# A Nanobody on a Bacillales Acyl-CoA Thioesterase, Loop by Loop

The target is an acyl-CoA thioesterase from Bacillales; the sequence may be one domain of it.

Target, numbered sequentially along the chain: MAYSETTIEVRYAETDQMGVVYHANYLAWLEIGRKNFMDDLHLSYYEMEQEGYFMPVLDVSLHYVSPLRYGQNAVVRTWLKGYDGIRTIYGYEVRIEKTGHIALIGETKHACVRKDNFKPVAMRRVLKKWDNKYQELIKAGSEG

Starting nanobody, numbered the same way: EVQLVESGGGLVQAGGSLRLSCVASGITKPLLFLAWYRQPPGNERDWVATIIGDRAFYADSVKGRFTVSRDNAKNTLYLQMNSLEPEDTATYYCWDLDNDIWGQGTLVTVSS

The predicted pose of the binder on its target:
Amino acid sequence: MAYSETTIEVRYAETDQMGVVYHANYLAWLEIGRKNFMDDLHLSYYEMEQEGYFMPVLDVSLHYVSPLRYGQNAVVRTWLKGYDGIRTIYGYEVRIEKTGHIALIGETKHACVRKDNFKPVAMRRVLKKWDNKYQELIKAGSEG
Amino acid sequence: EVQLVESGGGLVQAGGSLRLSCVASGITKPLLFLAWYRQPPGNERDWVATIIGDRAFYADSVKGRFTVSRDNAKNTLYLQMNSLEPEDTATYYCWDLDNDIWGQGTLVTVSS
């Protein structure tokens, strides 16, 4: 299964009074992981938007397993969890770098729309480079 | 399981109005991203309108005549259709983009 890993230093400003990462800040880390995953595939949101499309987030699901604290590093692992040519689902694992323990498991769901009017479109029809890469990733993952 | 049921279709004279409803059931949270499509007889489905949160977007062919709204308390999406024309004759479907679920459709016939 193809995935990308991104290491993030926990910043003091990202923690709450108890010294643990405030739950909302994980979403920013997941976005960084998602961007790096696409970069590793030579895909970018910038190119998609220049072609006239957006990929809004439809749903976010997070499970908090154990806390991350100031002074630790987080490793965000990102992969393509599902793709049907219309919807895209990313999976995420956030681990504490030193111990390898899971801090968070997450999922985001996305769909493609036209930038100018938000008409829903199938990625497989309008973004062939993305569709080809993601079809390959899903096929490889299902055969593993 | 999420289900969508359209209603409000029927026969109407050109220049008339209809209001379609799409009722969602089996949901645990408000649906954010919904759309109306229509399928004219013998043709493919055409996009009509999208609603994301409280913002609505329309196909050029229906701008100024059709209005999308929602009632989150009733989990219902509405399509108000005014100044109907014979080319608006179609089966109208609602689509929940988040779950990729379509309703079964409601037939609108506009006679000249």
């Amino acid at each position: 299964m193809a995935y990308s890993e991104t290491t993030i230093e926990v910043r003091y400003a990202e923690t709450d009074q108890m010294g643990v990462v405030y739950h909302a800040n994980y979403l920013a880390w997941l976005e960084i992981g998602r961007k790096n995953f696409m970069d590793d595939l030579h895909l970018s949101y910038y190119e998609m938007e220049q072609e006239g499309y957006f990929m809004p987030v439809l749903d976010v699901s997070l499970h908090y397993v154990s806390p991350l604290r100031y002074g630790q590093n987080a490793v965000v692992r990102t992969w393509l969890k599902g793709y049907d040519g219309i919807r895209t689902i990313y999976g995420y694992e956030v681990r504490i770098e030193k111990t390898g323990h899971i801090a968070l498991i997450g999922e985001t769901k996305h769909a493609c729309v036209r930038k100018d009017n938000f008409k829903p479109v199938a990625m497989r029809r309008v973004l062939k480079k993305w569709d080809n890469k993601y079809q390959e990733l899903i096929k490889a993952g299902s055969e593993g | 399981e999420v289900q969508l049921v359209e209603s409000g279709g029927g026969l109407v004279q050109a220049g008339g109005s209809l209001r379609l409803s799409c009722v969602a059931s089996g949901i645990t949270k408000p649906l954010l991203f919904l759309a109306w499509y229509r399928q004219p007889p013998g043709n493919e489905r055409d996009w009509v309108a999208t609603i994301i949160g409280d913002r609505a977007f329309y196909a050029d062919s229906v701008k100024g005549r059709f209005t999308v709204s929602r009632d989150n308390a009733k989990n219902t999406l509405y399509l108000q259709m005014n100044s109907l024309e014979p080319e608006d004759t179609a089966t109208y479907y609602c689509w929940d983009l988040d779950n990729d679920i379509w309703g079964q459709g409601t037939l609108v016939t506009v006679s000249s």

Every structure and outcome here is computed, not measured, so real binding may differ from what is described.

## CDR1 beside Asp59

What happens if Lys29 in CDR1 swaps its positive charge for a negative one, while Asn99 in CDR3 becomes a tyrosine (K29D, N99Y)?

This mutant is a poorer predicted binder than the starting design, which remains the current lead. In the lead, the binder's Lys29 forms a salt bridge with the target's Asp59, and Asn99 only grazes the target's Arg87. The model does not place the mutant reliably, so its new contacts cannot be read. An aspartate at 29 would probably repel Asp59, but N99Y was changed too, and the two effects cannot be separated.

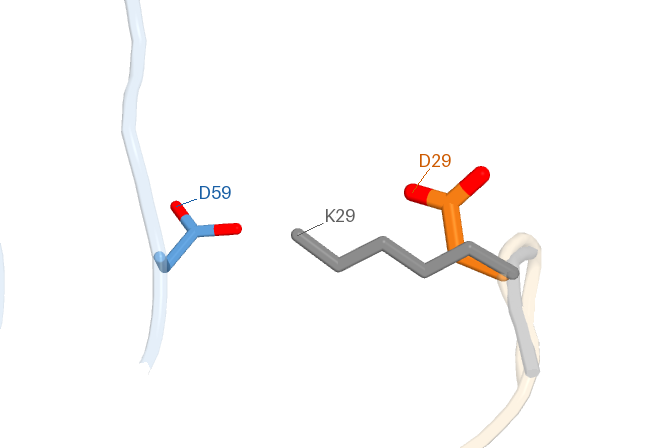
K29D laid onto the earlier design's pose, with the old side chain in gray, the new one in orange and the target's Asp59 in blue. Only one of the repeated predictions is pictured each time, with dashes for its possible hydrogen bonds; a bond that most other predictions lack is treated as absent in the text.

Suppose Lys29 keeps its positive charge but becomes arginine, and Thr50 in CDR2 becomes valine (K29R, T50V). How does the mutant compare with the current lead?

Predicted affinity decreases, and neither mutation is kept. Lys29 has its salt bridge with Asp59 in the lead, while Thr50 lightly touches the target's Phe118 and Pro120. Again the mutant has no dependable predicted placement. Charge alone does not account for the result, since arginine is also positive; valine's lack of a hydroxyl may matter, but the pair leaves that open.

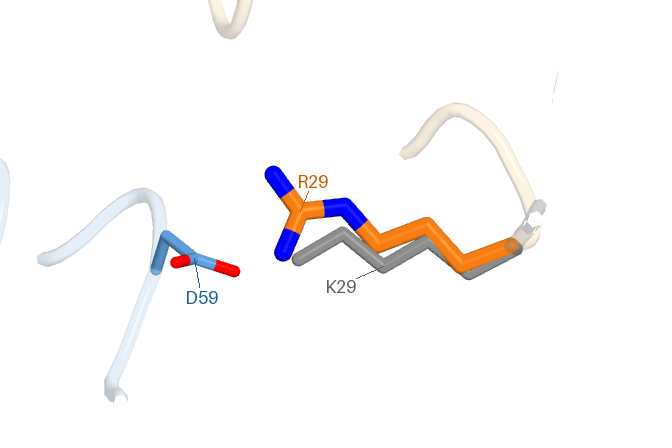
K29R laid onto the earlier design's pose, with the target's Asp59.

## CDR2 beside Phe118

Phe57 sits in CDR2. What does removing its whole side chain do (F57G)?

Predicted affinity increases by a large margin, and F57G is carried into the current lead. Phe57 had been stacked against the target's Phe118; Gly57 makes only slight contact with Asn117 and Phe118. Its neighbors take up the surface instead: the side chain of Thr50 now hydrogen-bonds to the backbone of Phe118 and rests against that residue, and Arg55 also settles on it. CDR3's Leu97 gives up its contact with Pro120. A likely reading is that the bulky ring was keeping better-suited neighbors away from Phe118.

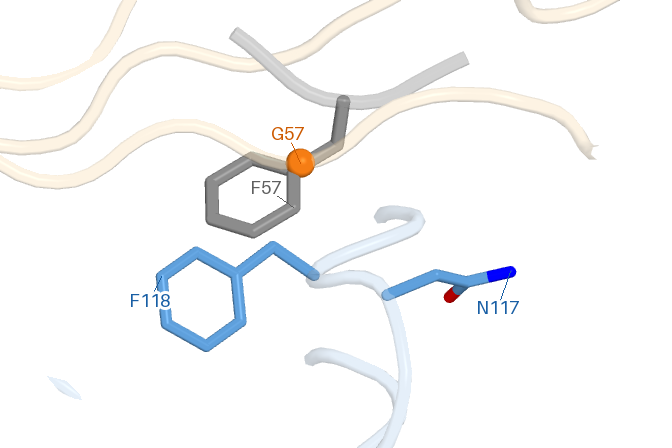
F57G, with the target's Asn117 and Phe118.

If a large aromatic returns at position 57, this time with a hydroxyl, and the adjacent Ala56 becomes threonine (A56T, G57Y), what is the result?

The pair is predicted to be strongly harmful, so the current lead keeps Ala56 and Gly57. Both residues make only light contact in the lead, Ala56 with Phe118 and Gly57 with Asn117 and Phe118. The mutant's pose is too uncertain to show what replaces them. Tyrosine's size at 57 is a plausible cause, in line with the gain from F57G, though A56T may contribute.

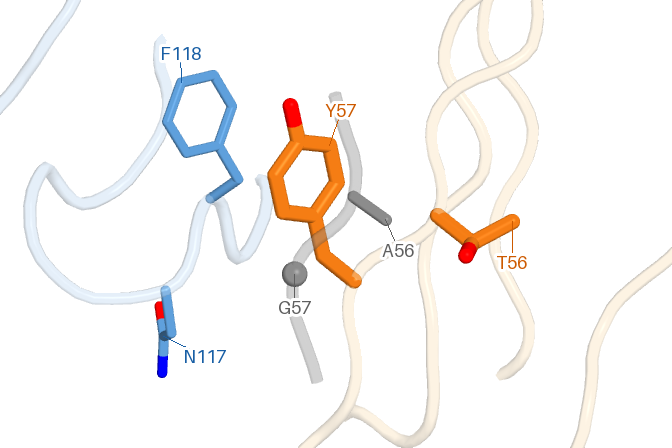
G57Y and A56T, with the target's Asn117 and Phe118.

Does it matter which positively charged residue occupies position 55 in CDR2 (R55K)?

Apparently not: the mutation is predicted to be harmless, and the current lead stays as it is, with Arg55. Arginine and lysine both lie against the target's Phe118. Both are long and positively charged, which probably explains why one can stand in for the other.

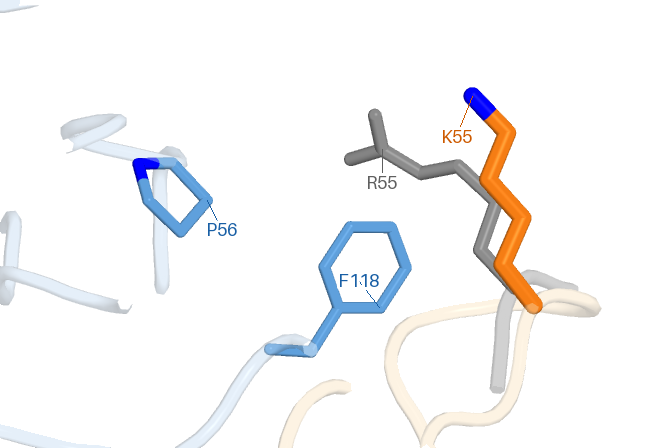
R55K, with the target's Pro56 and Phe118.

## CDR3 between Leu58 and Arg87

Asp100 lies near the end of CDR3. What if its negative charge is traded for an aromatic ring (D100Y)?

Predicted affinity is essentially unchanged, and Asp100 stays in the current lead. The aspartate forms a salt bridge with the target's Arg87. The tyrosine loses that bond but nestles against the target's Ile86, and this new nonpolar contact may compensate for the lost charge pair.

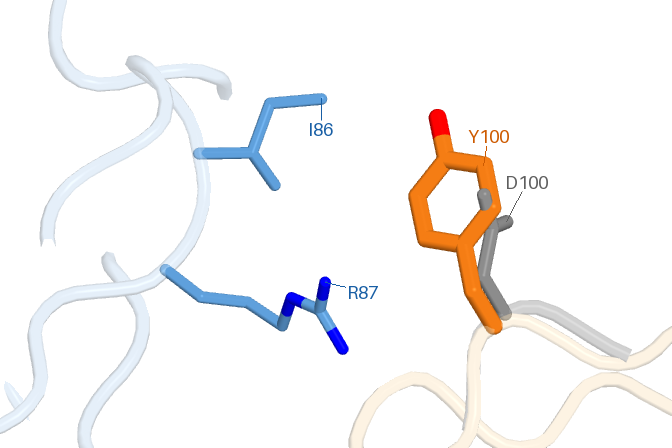
D100Y, with the target's Ile86 and Arg87.

Leu97 is in the middle of CDR3. Is a larger, aromatic side chain an improvement there (L97F)?

The mutant is neither better nor poorer as a predicted binder, and the current lead retains Leu97. Leucine covers the target's Leu58 and Ala111. Phenylalanine covers both and reaches Ile86 and Arg87 as well, while its backbone hydrogen-bonds to Arg87. Elsewhere, Phe33 gains contact with Ala111 and Asp98 is no longer close to the like-charged Asp59, but Ile52 comes away from Phe118. The contacts do not clearly explain why so many additions bring no gain.

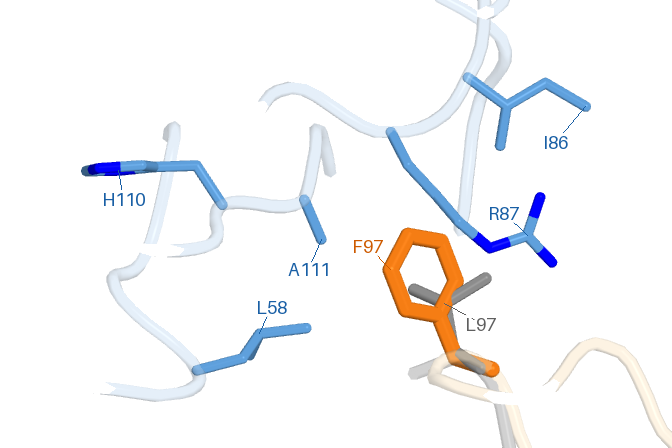
L97F, with the target's Leu58, Ile86, Arg87, His110 and Ala111.

Now let position 97 become small and polar, with Tyr58 in CDR2 also cut back to serine (Y58S, L97T). What follows?

Predicted affinity decreases sharply, and neither mutation is adopted. Thr97 loses leucine's contacts with Leu58 and Ala111, keeping only a backbone hydrogen bond to Arg87. Asp98 also loses its salt bridge with the target's Lys109. At position 58, tyrosine and serine alike make slight contact with Asn117. The loss of nonpolar surface at 97 is the likelier cause, but the mutations were not tested apart.

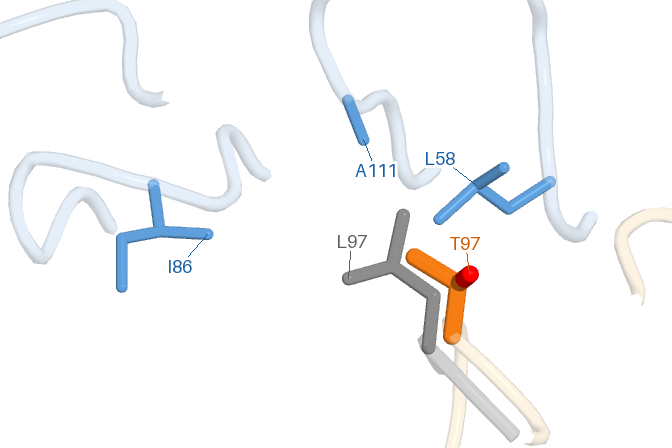
L97T, with the target's Leu58, Ile86 and Ala111.

Returning to Asp100, what if only the charge is removed and the size is nearly preserved (D100N)?

This, too, is predicted to be harmless; the current lead keeps the aspartate. The salt bridge with Arg87 gives way to simple contact between Asn100 and the same residue. As with D100Y, the computed result suggests that a negative charge is not essential here.

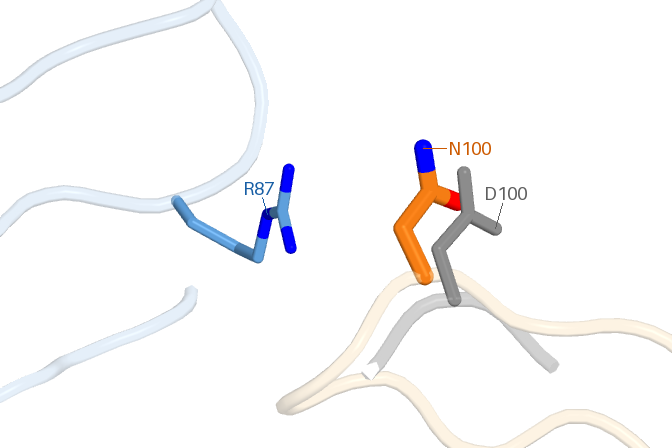
D100N, with the target's Arg87.

What if Leu97 becomes tryptophan, larger still than phenylalanine, while Thr50 in CDR2 becomes methionine (T50M, L97W)?

The result is a much poorer predicted binder, and the current lead is unchanged. The lead has Thr50 hydrogen-bonded through its side chain to the backbone of Phe118, and Leu97 set against Leu58 and Ala111. No trustworthy placement emerges for the mutant. Methionine cannot replace threonine's hydroxyl, and tryptophan may be too large, so either mutation could be responsible.

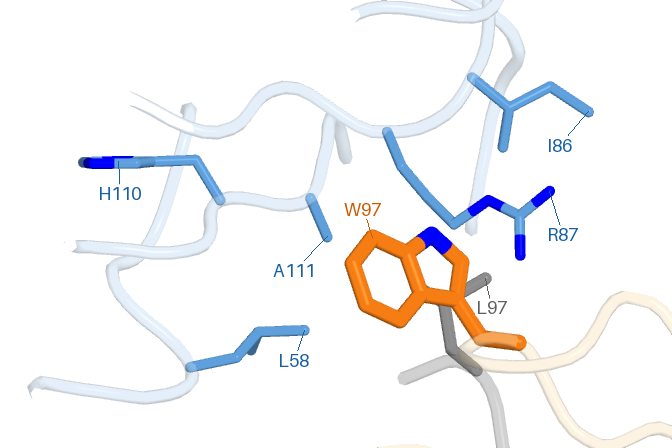
L97W, with the target's Leu58, Ile86, Arg87, His110 and Ala111.

## CDR1 beside Leu58

Leucine and isoleucine differ only in where the side chain branches. Does that matter at position 32 in CDR1 (L32I)?

No change in predicted affinity results, and the current lead keeps Leu32. Leucine lightly touches the target's Val57 and Leu58; isoleucine touches only Leu58. In CDR3, Leu97 gains contact with Arg87, while Asp98 loses both its salt bridge with Lys109 and its unfavorable closeness to Asp59. The two side chains are alike in size and greasiness, which fits the even result.

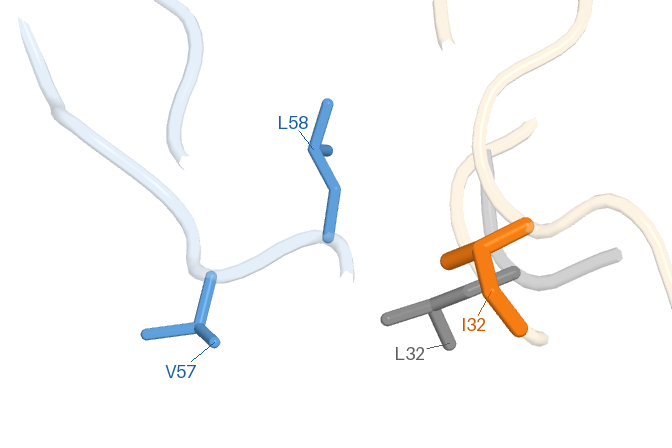
L32I, with the target's Val57 and Leu58.

## CDR2 and CDR3 together

What if Gly57 gains a branched nonpolar side chain while Leu97 gains a positive charge (G57I, L97K)?

The pair is predicted to be severely harmful, so glycine and leucine remain in the current lead. Gly57 has only slight contact with Asn117 and Phe118, whereas Leu97 rests on Leu58 and Ala111. The mutant's own contacts cannot be judged, because its pose is unreliable. Bulk at 57 and a charge on a nonpolar patch both look unfavorable, but the blame cannot be divided.

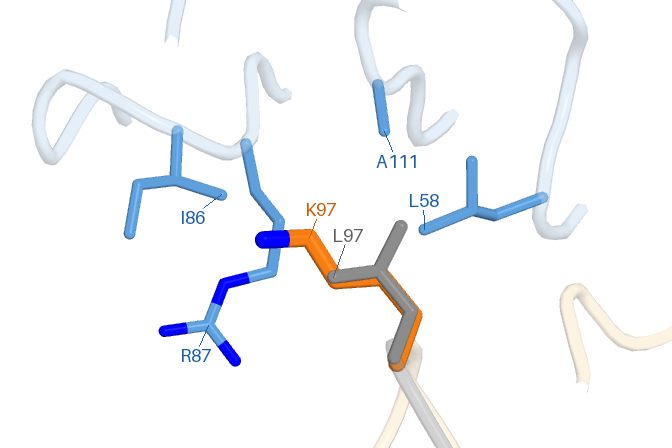
L97K laid onto the earlier design's pose, with the target's Leu58, Ile86, Arg87 and Ala111.

Asp98 in CDR3 becomes its neutral counterpart, asparagine, and Arg55 in CDR2 becomes lysine (R55K, D98N). Is the mutant an improvement?

Yes, it is a better predicted binder, and both mutations enter the current lead beside F57G. Lys55 stays against Phe118, just as arginine did. Asp98 had touched Leu58 and bridged to Lys109, but sat close to the like-charged Asp59. Asn98 keeps Leu58, lies against Lys109 and forms two hydrogen bonds with it, one through its own backbone. Since R55K alone made no difference in this same background, the gain points to D98N, probably through relief from Asp59's negative charge.

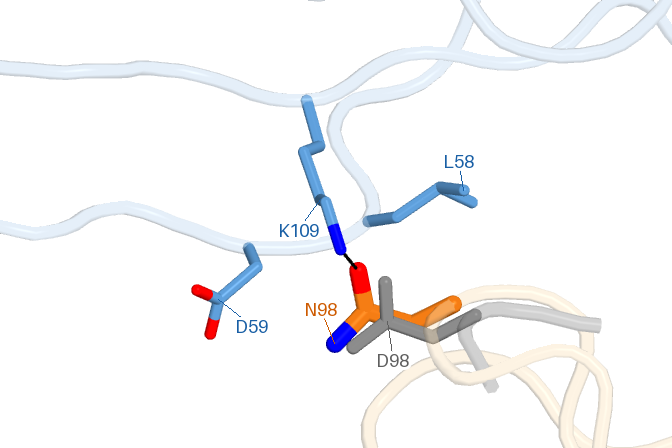
D98N, with the target's Leu58, Asp59 and Lys109.

## CDR1 and CDR2 from Leu58 to Phe118

Can leucine replace Ile52 in CDR2 (I52L)?

It can, with no predicted gain or loss, and the current lead retains isoleucine. Ile52 touches the target's Pro56 and Phe118, while Leu52 holds on to Pro56 alone. The similar size and nonpolar character of the two may explain why the missing contact costs so little.

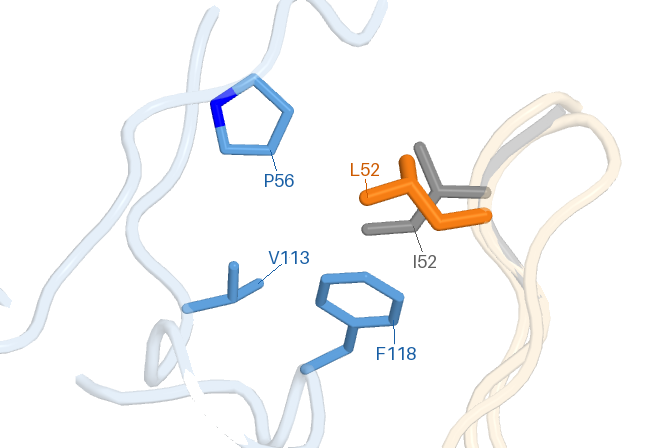
I52L, with the target's Pro56, Val113 and Phe118.

What if that mutation is joined by the leucine-to-isoleucine change in CDR1 (L32I, I52L)?

The pair is again predicted to be harmless, and neither mutation is carried forward. Ile32 makes looser contact with Leu58 than Leu32 does, and Leu52 once more keeps Pro56 but not Phe118. Both exchanges preserve nonpolar character, which probably limits their effect.

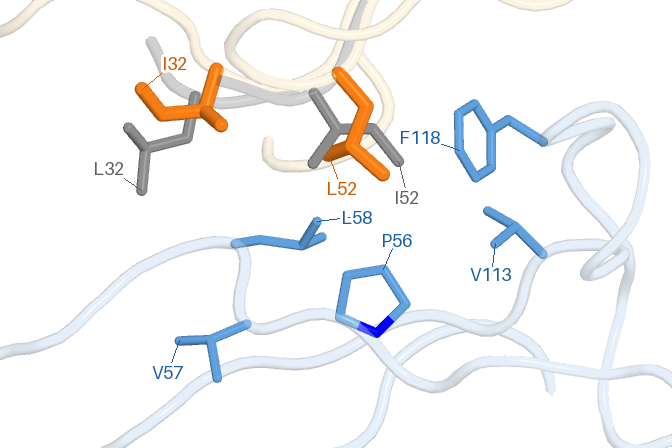
I52L and L32I, with the target's Pro56, Val57, Leu58, Val113 and Phe118.

Next, L32I is paired with the loss of an aromatic ring at its neighbor, Phe33 (L32I, F33L). Does the smaller pair serve as well?

It does better: predicted affinity increases, and both mutations join the current lead. Ile32 stays against Leu58. Phe33 had covered Leu58, Val113 and Pro120, whereas Leu33 covers only Leu58. Meanwhile Lys29 gains contact with Asp59 and a hydrogen bond to Ser61, and Ile52 reaches Val113. There are losses in CDR3, where Leu97 leaves Leu58 and Asn98 gives up its hydrogen bonds to Lys109. L32I made no difference in its earlier tests, so F33L is the likelier source, perhaps because a smaller side chain lets its neighbors settle closer.

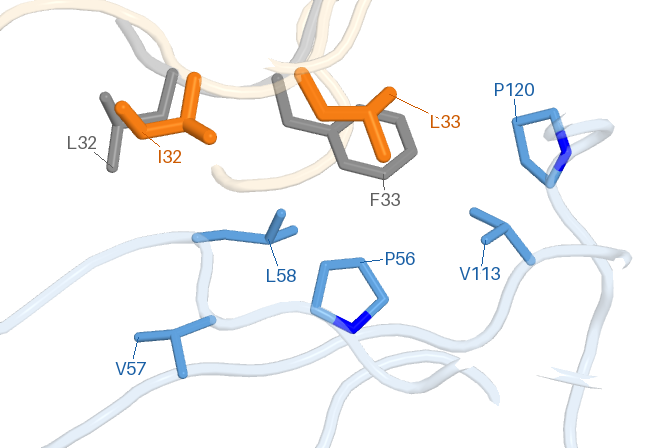
F33L and L32I, with the target's Pro56, Val57, Leu58, Val113 and Pro120.

## The whole interface

The best design overall carries L32I, F33L, R55K, F57G and D98N, and is a far better predicted binder than the starting nanobody.

Best design: EVQLVESGGGLVQAGGSLRLSCVASGITKPLILLAWYRQPPGNERDWVATIIGDKAGYADSVKGRFTVSRDNAKNTLYLQMNSLEPEDTATYYCWDLNNDIWGQGTLVTVSS

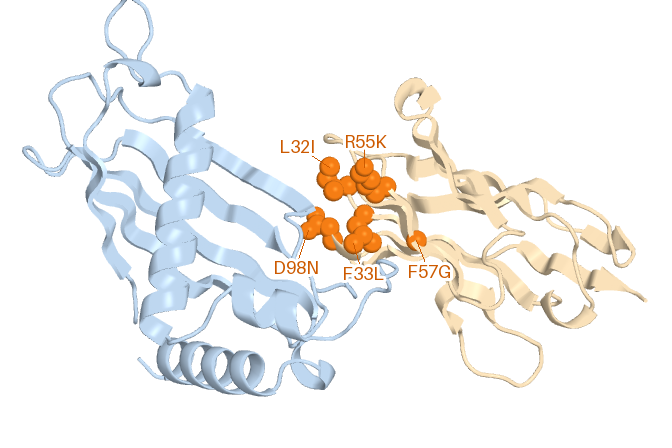
The whole final complex, with the target in pale blue, the binder in pale orange and the side chains that differ from the start as orange spheres.

## What this target wants from a binder

The predictions favor a positive charge at the CDR1 edge. Lys29 pairs with Asp59 and also hydrogen-bonds to Ser61 and the backbone of Val60. Aspartate and even arginine did worse there, though each came with a second mutation. Beside it, position 32 accepts leucine or isoleucine against Leu58, and position 33 seems to prefer leucine to phenylalanine.

Around Phe118, the predictions favor compact CDR2 residues. Glycine at 57 is the clearest lesson: removing phenylalanine alone helped greatly, and both pairs that restored bulk fared badly. Thr50 offers a hydrogen bond to the backbone of Phe118, and the pairs that replaced it with valine or methionine did worse. Position 55 takes lysine or arginine, and position 52 isoleucine or leucine.

In CDR3, position 97 suits a nonpolar side chain such as leucine or phenylalanine. Threonine, lysine and tryptophan all appeared in failing pairs, so the case against each is suggestive rather than settled. Asparagine looks better than aspartate at 98, near Asp59. Position 100 is forgiving: aspartate, asparagine and tyrosine score alike in prediction, even though aspartate bridges to Arg87. Trp47 and Trp95 cover the Pro120 region in the best design, but neither was varied, so their importance is untested.

What to avoid, then, is bulk at 57, probably negative charge facing Asp59, and probably polar or charged side chains at 97. More contact is not always better: two of the predicted gains came from replacing a phenylalanine with something smaller.